# Interface mutations in a nanobody designed against a Leuconostoc capsid protein

Target, a capsid protein from Leuconostoc: MLDNPDESFLIHQIEVSKSELNDYDTQVYLESETIANVRVDEREVYSGSGSQRQNVANATIYIYAFNQPGRVIDDTWLDAKVTFHGKAYLVKSINTYSQVGVDETYSWELGVI

Starting nanobody, numbered sequentially: EVKLVESGGGLVQPGGSLRLSCAASGSIFNFNIMGWYRQTPGKQRDLVADIDLNGRTYYGDSVKGRFTISRDNTKNTVYLQMNSLKPEDTAVYYCYGLSKNGVQYWGQGTQVTVSS

Predicted complex (target, then binder):
């Protein structure tokens, strides 16, 4: 099994508001949830090459299942609003990583812009 | 098995310099982030500096301007040049690496002591 990260790595807190469409096909944000003990890395990420180079994230958020009991992060989190240190971001990618030796989630990586 | 091995720690006078090195060995290829934490007895580890695959750096406020982090991706090695050392920099310095899937790896630590 993969080891859990040290507590000194997981010192950040985010506010997350999931996005959905209302009865009028207008985007609305649900009530915010505070998620503590995560890591936010505010370094820009690019993908592609030459004239096709694109900014794909302005930050990466690392969330670990061991300290998030019962949490499910899936495609319903796409376009969620994330607030960190007074900045607002939108979730644009979700990578889910599995634990070793058991059929459980180890971590999620959120790419936000 | 992945191992991170630090070297370069020791005893130095205030105002002196040290250079730490940390080499990754085993089956790991490249860490997304490599860097250094430090710890004094009875306290949590504090982030000193880290550097991503593209060379972008982060420094803790207490070391900014005095410490320089660099990496050599062909050797899977990270370096920390520590200048203008102060007694407050006395700690065990731990190398760390963060893999693509968010797994954290730690070295065994190297003692840095700054004492007049």
């Amino acid at each position: 099994m993969l080891d859990n990260p040290d507590e000194s790595f997981l010192i950040h807190q985010i506010e997350v508001s999931k996005s959905e469409l209302n009865d009028y096909d207008t985007q609305v944000y649900l009530e915010s949830e505070t998620i503590a003990n995560v890591r936010v890395d505010e370094r820009e990420v690019y993908s592609g090459s030459g004239s096709q180079r694109q900014n794909v994230a302005n930050a990466t958020i690392y969330i670990y299942a061991f300290n998030q009991p019962g949490r499910v992060i899936d495609d319903t989190w796409l376009d969620a609003k994330v607030t960190f240190h007074g900045k607002a971001y939108l979730v644009k990618s979700i990578n889910t990583y599995s634990q070793v030796g058991v059929d459980e989630t180890y971590s999620w990586e959120l790419g936000v812009i | 098995e992945v191992k991170l091995v630090e070297s370069g720690g020791g005893l130095v006078q205030p105002g002196g310099s040290l250079r730490l090195s940390c080499a990754a060995s085993g089956s790991i290829f490249n860490f997304n982030i490599m860097g250094w934490y430090r710890q004094t007895p009875g306290k949590q580890r504090d982030l000193v500096a880290d550097i991503d695959l593209n060379g972008r750096t982060y420094y803790g406020d207490s070391v900014k301007g005095r410490f320089t982090i660099s990496r050599d991706n062909t050797k899977n090695t990270v370096y920390l040049q520590m200048n203008s050392l102060k007694p407050e920099d006395t700690a065990v310095y731990y190398c760390y690496g963060l893999s693509k899937n968010g797994v954290q790896y730690w070295g065994q630590g190297t003692q840095v002591t700054v004492s007049s």

All structures and outcomes described here were computational predictions, not laboratory measurements.

## 1. Y58P+Q104N

The first variant, Y58P+Q104N, was predicted to hurt binding severely, so the starting design remained the reference. In the binder's CDR3, Gln104 had rested against target Pro5 and Phe9 and hydrogen-bonded to the Asp6 backbone, while Tyr58 in CDR2 had grazed target Arg43. No reliable pose emerged. Asparagine may have been too short, or proline may have distorted the backbone.

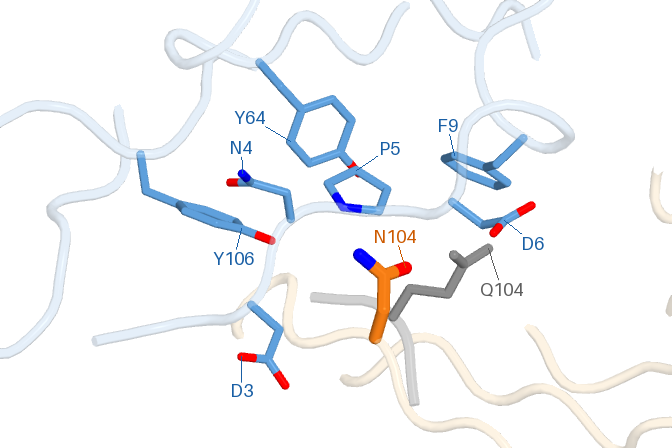
Q104N laid onto the reference pose near Pro5, Asp6 and Phe9, with the old side chain gray, the new orange and target residues blue. Throughout, dashed lines are the polar contacts of just the one model drawn; the discussion ignores those that don't recur across predictions.

## 2. R56N+K100R

Against the target, R56N+K100R was predicted to perform far worse than the reference. Binder Arg56 in CDR2 had lain against target loop residues Arg43 and Glu44, with backbone-mediated hydrogen bonds to both, whereas binder Lys100 had only brushed target Tyr97 and Glu109. The new contacts were uncertain, but shortening residue 56 plausibly sacrificed packing.

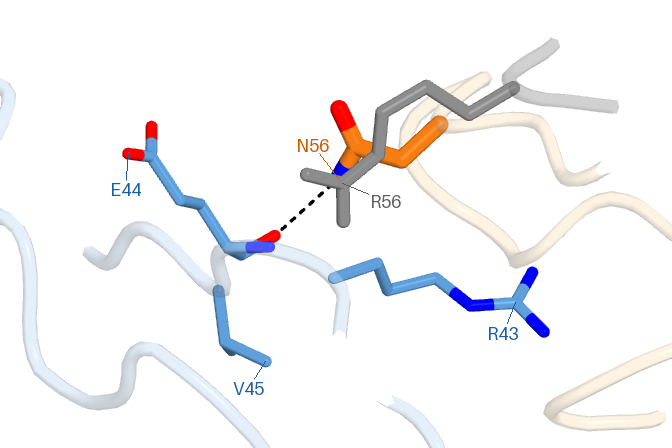
R56N beside target Arg43, Glu44 and Val45.

## 3. R56D+N101L

Prediction placed R56D+N101L below the reference. Binder Asn101 in CDR3 had contacted target Tyr97 and formed a backbone hydrogen bond with Ser107. Although the variant's placement was unreliable, aspartate could have repelled target Glu44, and leucine may have suited the partly polar surroundings poorly.

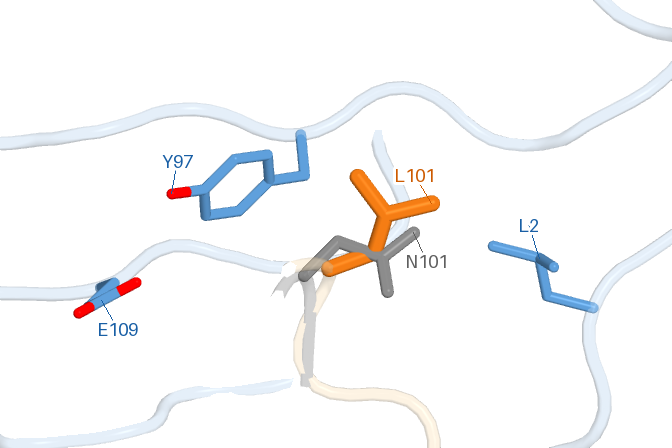
N101L near target Leu2, Tyr97 and Glu109.

## 4. R56I+V103N

With R56I+V103N, predicted affinity worsened sharply. Binder Val103 had sat against target Leu2 and Tyr106, hydrophobic neighbours unlikely to compensate asparagine for shedding water. Isoleucine also lacked the hydrogen-bonding side chain of binder Arg56. No dependable pose was obtained, and either mutation could have been responsible.

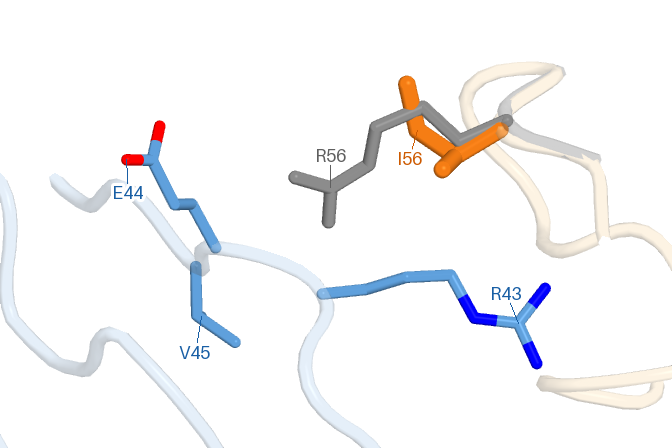
R56I overlaid on the reference pose beside target Arg43 and Glu44.

## 5. R56G+Q104S

All told, R56G+Q104S was expected to bind much more weakly. Its geometry was unresolved, but both mutations removed side-chain bulk that had met the target, at Arg43 and Glu44 for binder residue 56 and at Pro5 and Phe9 for binder residue 104.

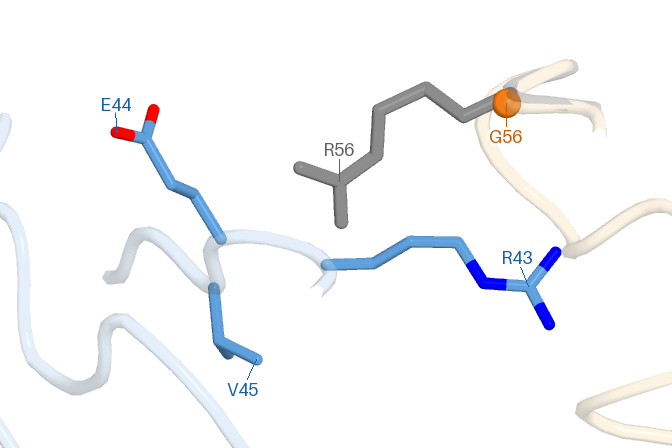
R56G superimposed on the reference pose near target Arg43 and Glu44.

## 6. R56N+G102Y

The predicted consequence of R56N+G102Y was greatly weakened binding. Binder Gly102 in CDR3 had hydrogen-bonded through its backbone to target Tyr64. A tyrosine ring might have crowded that close approach, though the pose was uncertain and binder Arg56 was lost simultaneously.

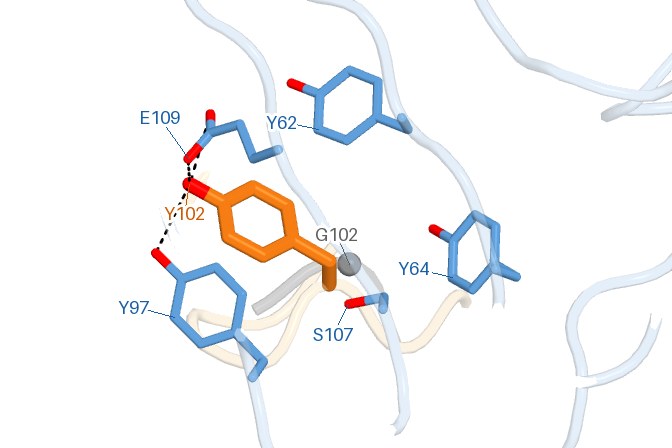
G102Y among target Tyr62, Tyr64 and Tyr97.

## 7. D50E+Y58A

The next variant, D50E+Y58A, was predicted to impair binding substantially. Binder Asp50 in CDR2 had formed salt bridges with target Arg39 and Arg43. Glutamate kept the charge but may have misplaced it, while alanine removed a ring bordering target Arg43. No trustworthy structure distinguished these possibilities.

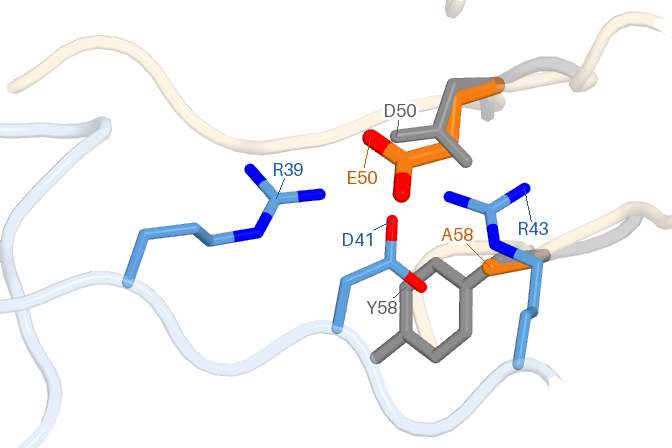
D50E+Y58A laid onto the reference pose near target Arg39, Asp41 and Arg43.

## 8. D50Q+G102I

Modelled against the target, D50Q+G102I fared far worse than the reference and could not be placed reliably. Glutamine removed the charge that had paired with target Arg39 and Arg43, and branched isoleucine may have obstructed the backbone's approach to target Tyr64.

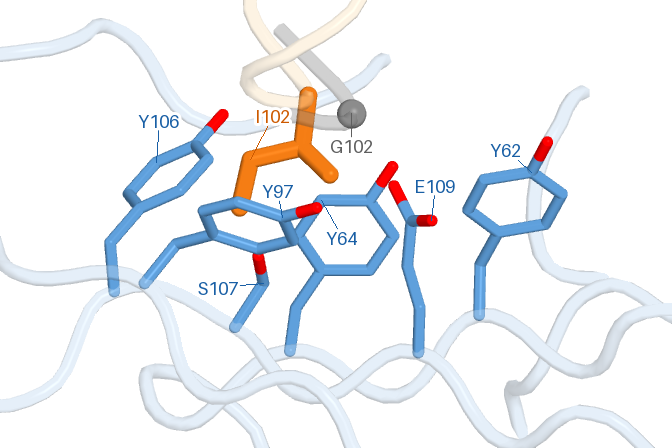
G102I overlaid on the reference pose near target Tyr62 and Tyr64.

## 9. I51D+D52Q

Computation ranked I51D+D52Q far below the reference, with no convincing pose. Both original CDR2 residues had only skimmed target Arg43, so the contacts did not explain the loss. Isoleucine at this position usually faces a nanobody's core, where a charge could have been destabilizing.

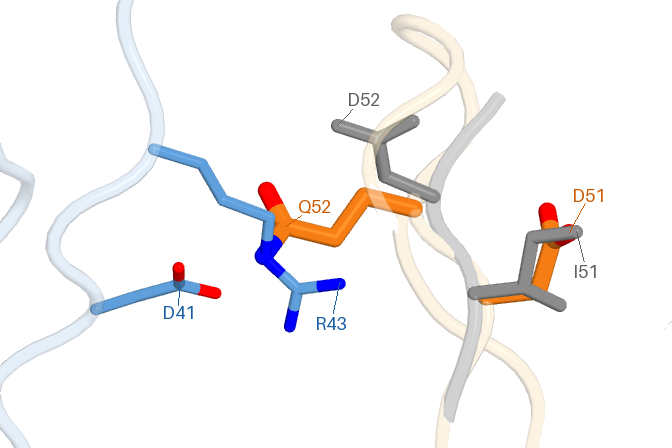
I51D+D52Q superimposed on the reference pose beside target Asp41 and Arg43.

## 10. Y96F+L98F

With Y96F+L98F, predicted affinity fell steeply. In CDR3, Leu98 had nestled against target Phe9 and Tyr62, and Tyr96 had marginally contacted target Arg39. The new arrangement was undetermined; phenylalanine may have been too bulky at 98, or the lost hydroxyl at 96 may have mattered.

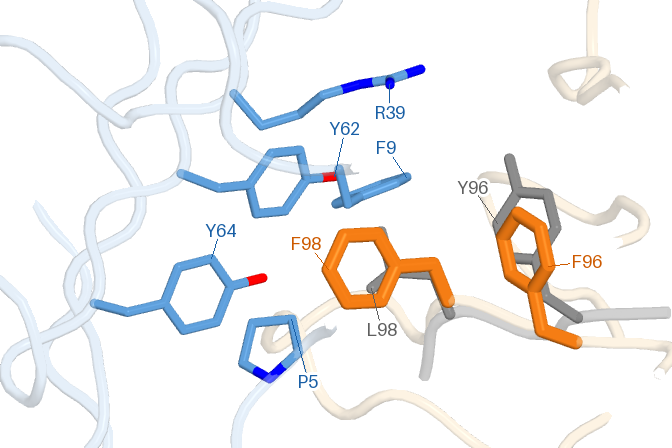
Y96F+L98F near target Phe9, Arg39 and Tyr62.

## 11. R56E+Y58W

Overall, R56E+Y58W was expected to bind more weakly. Glutamate reversed the binder's charge beside target Glu44, and tryptophan enlarged a peripheral residue near target Arg43. Without a dependable pose, repulsion and crowding remained conjectures.

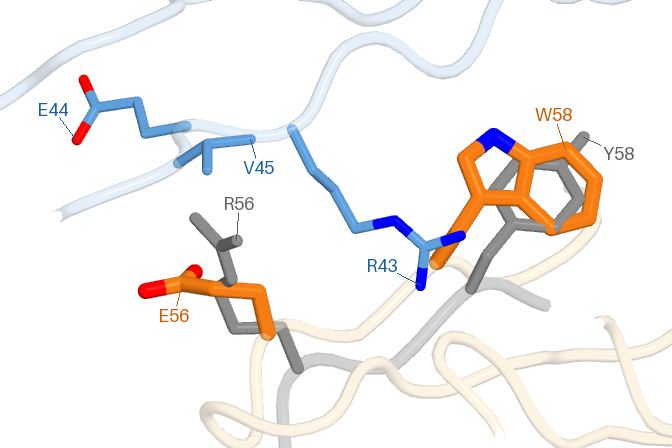
R56E+Y58W beside target Arg43 and Glu44.

## 12. R56N+Q104A

The computed consequence of R56N+Q104A was much weaker binding, with no settled placement. Alanine probably covered target Pro5 and Phe9 poorly, while asparagine lacked arginine's reach along target Arg43 and Glu44.

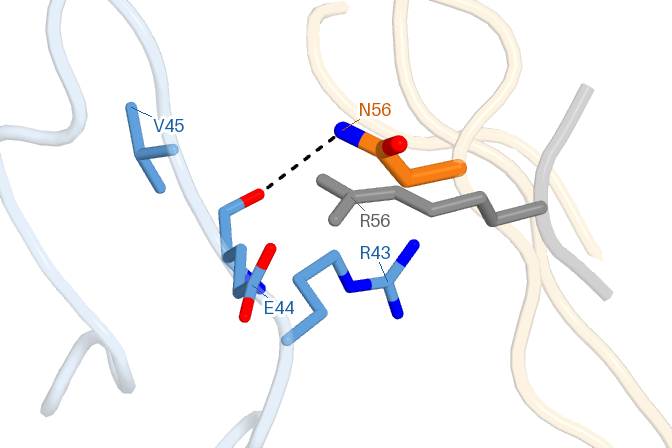
R56N near target Arg43, Glu44 and Val45.

## 13. D52E+R56A

The pair D52E+R56A was predicted to harm binding greatly. Glutamate lengthened a binder residue that had scarcely met target Arg43. Truncating the more engaged binder Arg56 seemed the likelier cause, but it was not tested alone and the new contacts were unresolved.

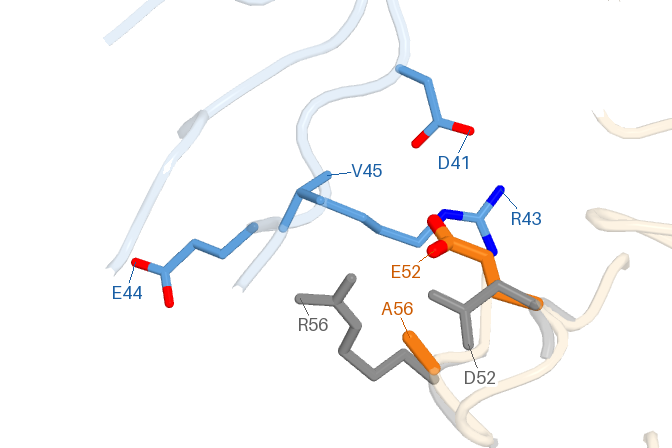
D52E+R56A laid onto the reference pose near target Asp41, Arg43 and Glu44.

## 14. D50E+G102T

Against the target, D50E+G102T performed worse than the reference in prediction, and its pose was uncertain. The longer acid may have fitted target Arg39 and Arg43 less well, or threonine's branched side chain may have crowded target Tyr64.

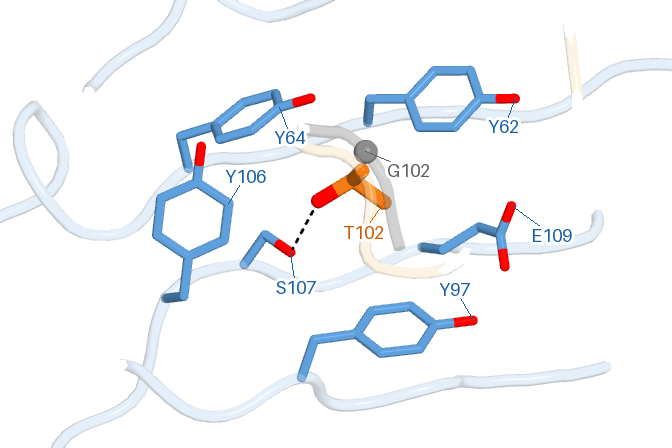
G102T among target Tyr62, Tyr64 and Ser107.

## 15. D50N+N101K

Modelling placed D50N+N101K far below the reference, without a reliable complex. Asparagine preserved the size of binder Asp50 but not the charge needed for its salt bridges. Lysine might also have disturbed the contacts of binder residue 101 with target Tyr97 and Ser107.

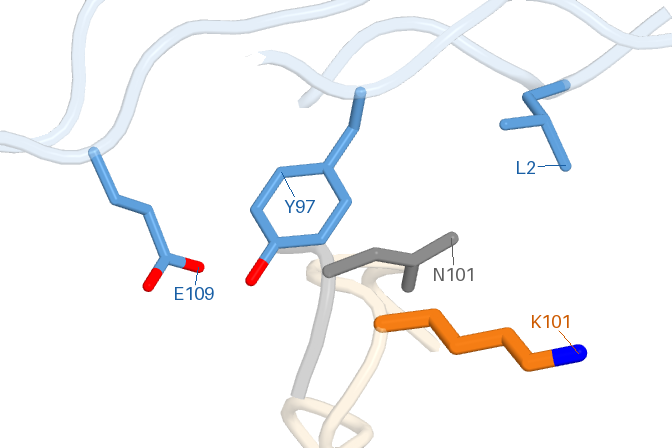
N101K overlaid on the reference pose near target Tyr97 and Glu109.

## 16. I33L+Q104L

With I33L+Q104L, predicted affinity improved greatly, and both mutations were carried into a new reference. Binder Leu104 kept glutamine's packing against target Pro5 and Phe9 but gave up the hydrogen bond to the Asp6 backbone. This suggested that a nonpolar side chain of similar size suited the two rings better.

In CDR1, Leu33 lay as lightly against target Arg39, Asp41 and Arg43 as isoleucine had, while binder framework residue Tyr37 gained a hydrogen bond to target Arg39. Neither mutation could be credited alone.

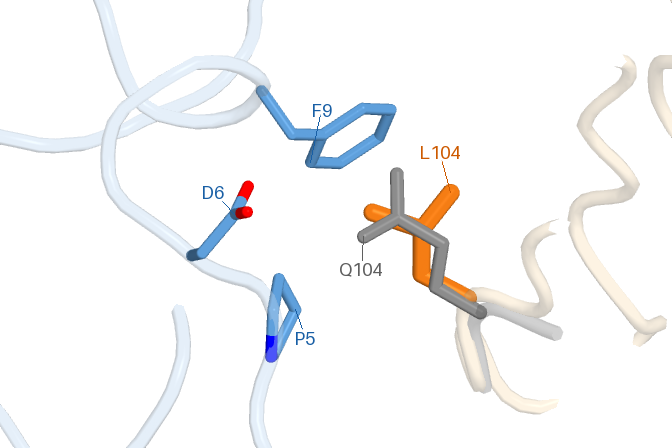
Q104L beside target Pro5, Asp6 and Phe9.

## 17. D52L+L104T

All told, D52L+L104T was expected to bind far more weakly than the new reference, which was retained. No credible pose emerged. Smaller, more polar threonine probably covered target Pro5 and Phe9 less well, and leucine at 52 removed a negative charge near target Arg43.

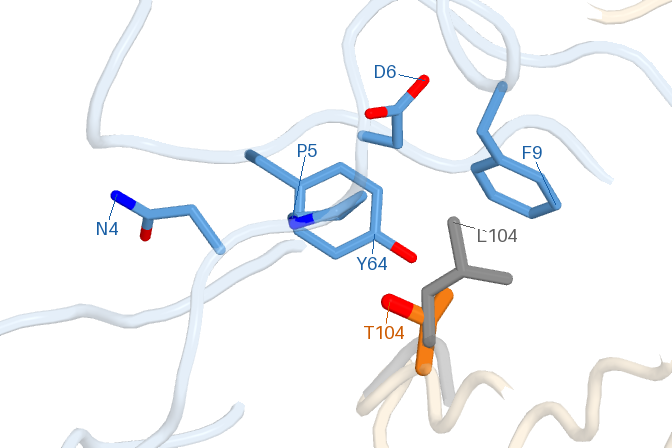
L104T near target Pro5, Phe9 and Tyr64.

## 18. N54D+G102A

The predicted consequence of N54D+G102A was strengthened binding, and both mutations were kept. In CDR2, Asn54 had hardly reached target Arg53, whereas Asp54 formed a salt bridge with it. Binder Ala102 retained the backbone hydrogen bond to target Tyr64 and added packing against Tyr62 and Tyr64, suggesting room for a methyl group where larger side chains may not have fitted.

Elsewhere, binder Arg56 gained contact with target Tyr46 and binder Lys100 gained a backbone hydrogen bond to target Tyr97, while binder Asn101 lost its bond to target Ser107. The two mutations' contributions were not separated.

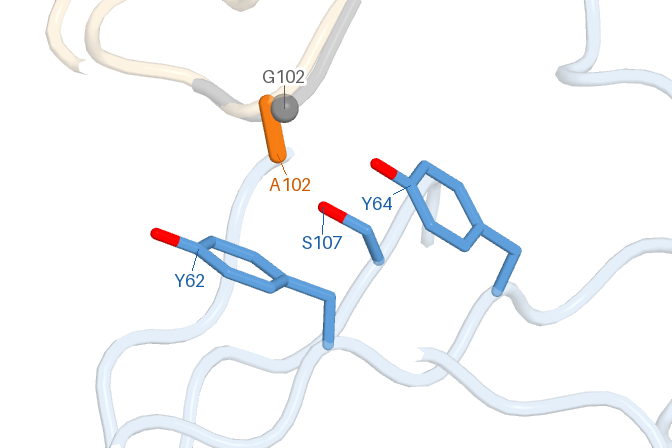
G102A beside target Tyr62, Tyr64 and Ser107.

## The resulting design and the target's preferences

The best design, I33L+N54D+G102A+Q104L, was predicted to bind far better than the starting nanobody, with moderate confidence in its modelled interface.

Its sequence was: EVKLVESGGGLVQPGGSLRLSCAASGSIFNFNLMGWYRQTPGKQRDLVADIDLDGRTYYGDSVKGRFTISRDNTKNTVYLQMNSLKPEDTAVYYCYGLSKNAVLYWGQGTQVTVSS

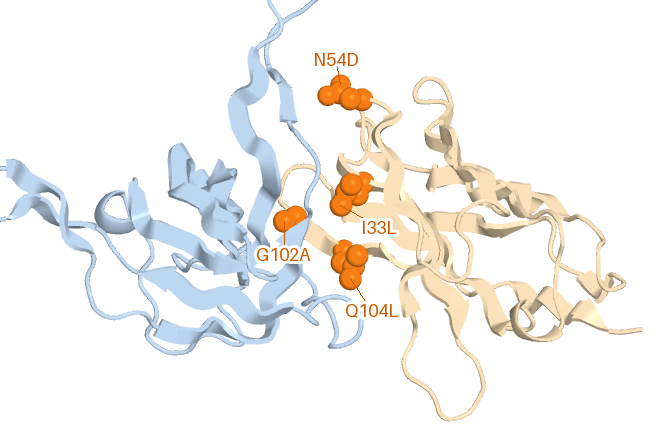
The final complex, with the target pale blue, the binder pale orange and the mutated side chains as orange spheres.

In CDR3, the predictions favored modest aliphatic side chains against a largely aromatic surface: Leu98 on target Phe9 and Tyr62, Ala102 on target Tyr62 and Tyr64, Val103 on target Leu2 and Tyr106, and Leu104 on target Pro5 and Phe9. Binder Lys100 and Asn101 engaged target Tyr97.

In CDR2, they favored short acids facing arginines, with Asp50 bridging target Arg39 and Arg43 and Asp54 pairing with target Arg53. They also favored the long binder Arg56 along target Arg43, Glu44 and Tyr46, despite the nearby positive charge of Arg53. The framework added polar contacts, from Tyr37 to target Arg39 and from Gln44 to the backbone of target Glu7.

The predictions disfavored variants that replaced binder Asp50 or Arg56, enlarged residue 98, went beyond alanine at 102, made 103 polar, or put a small or short polar residue at 104. Because every mutation was made as one of a pair, these preferences remained inferences about individual positions.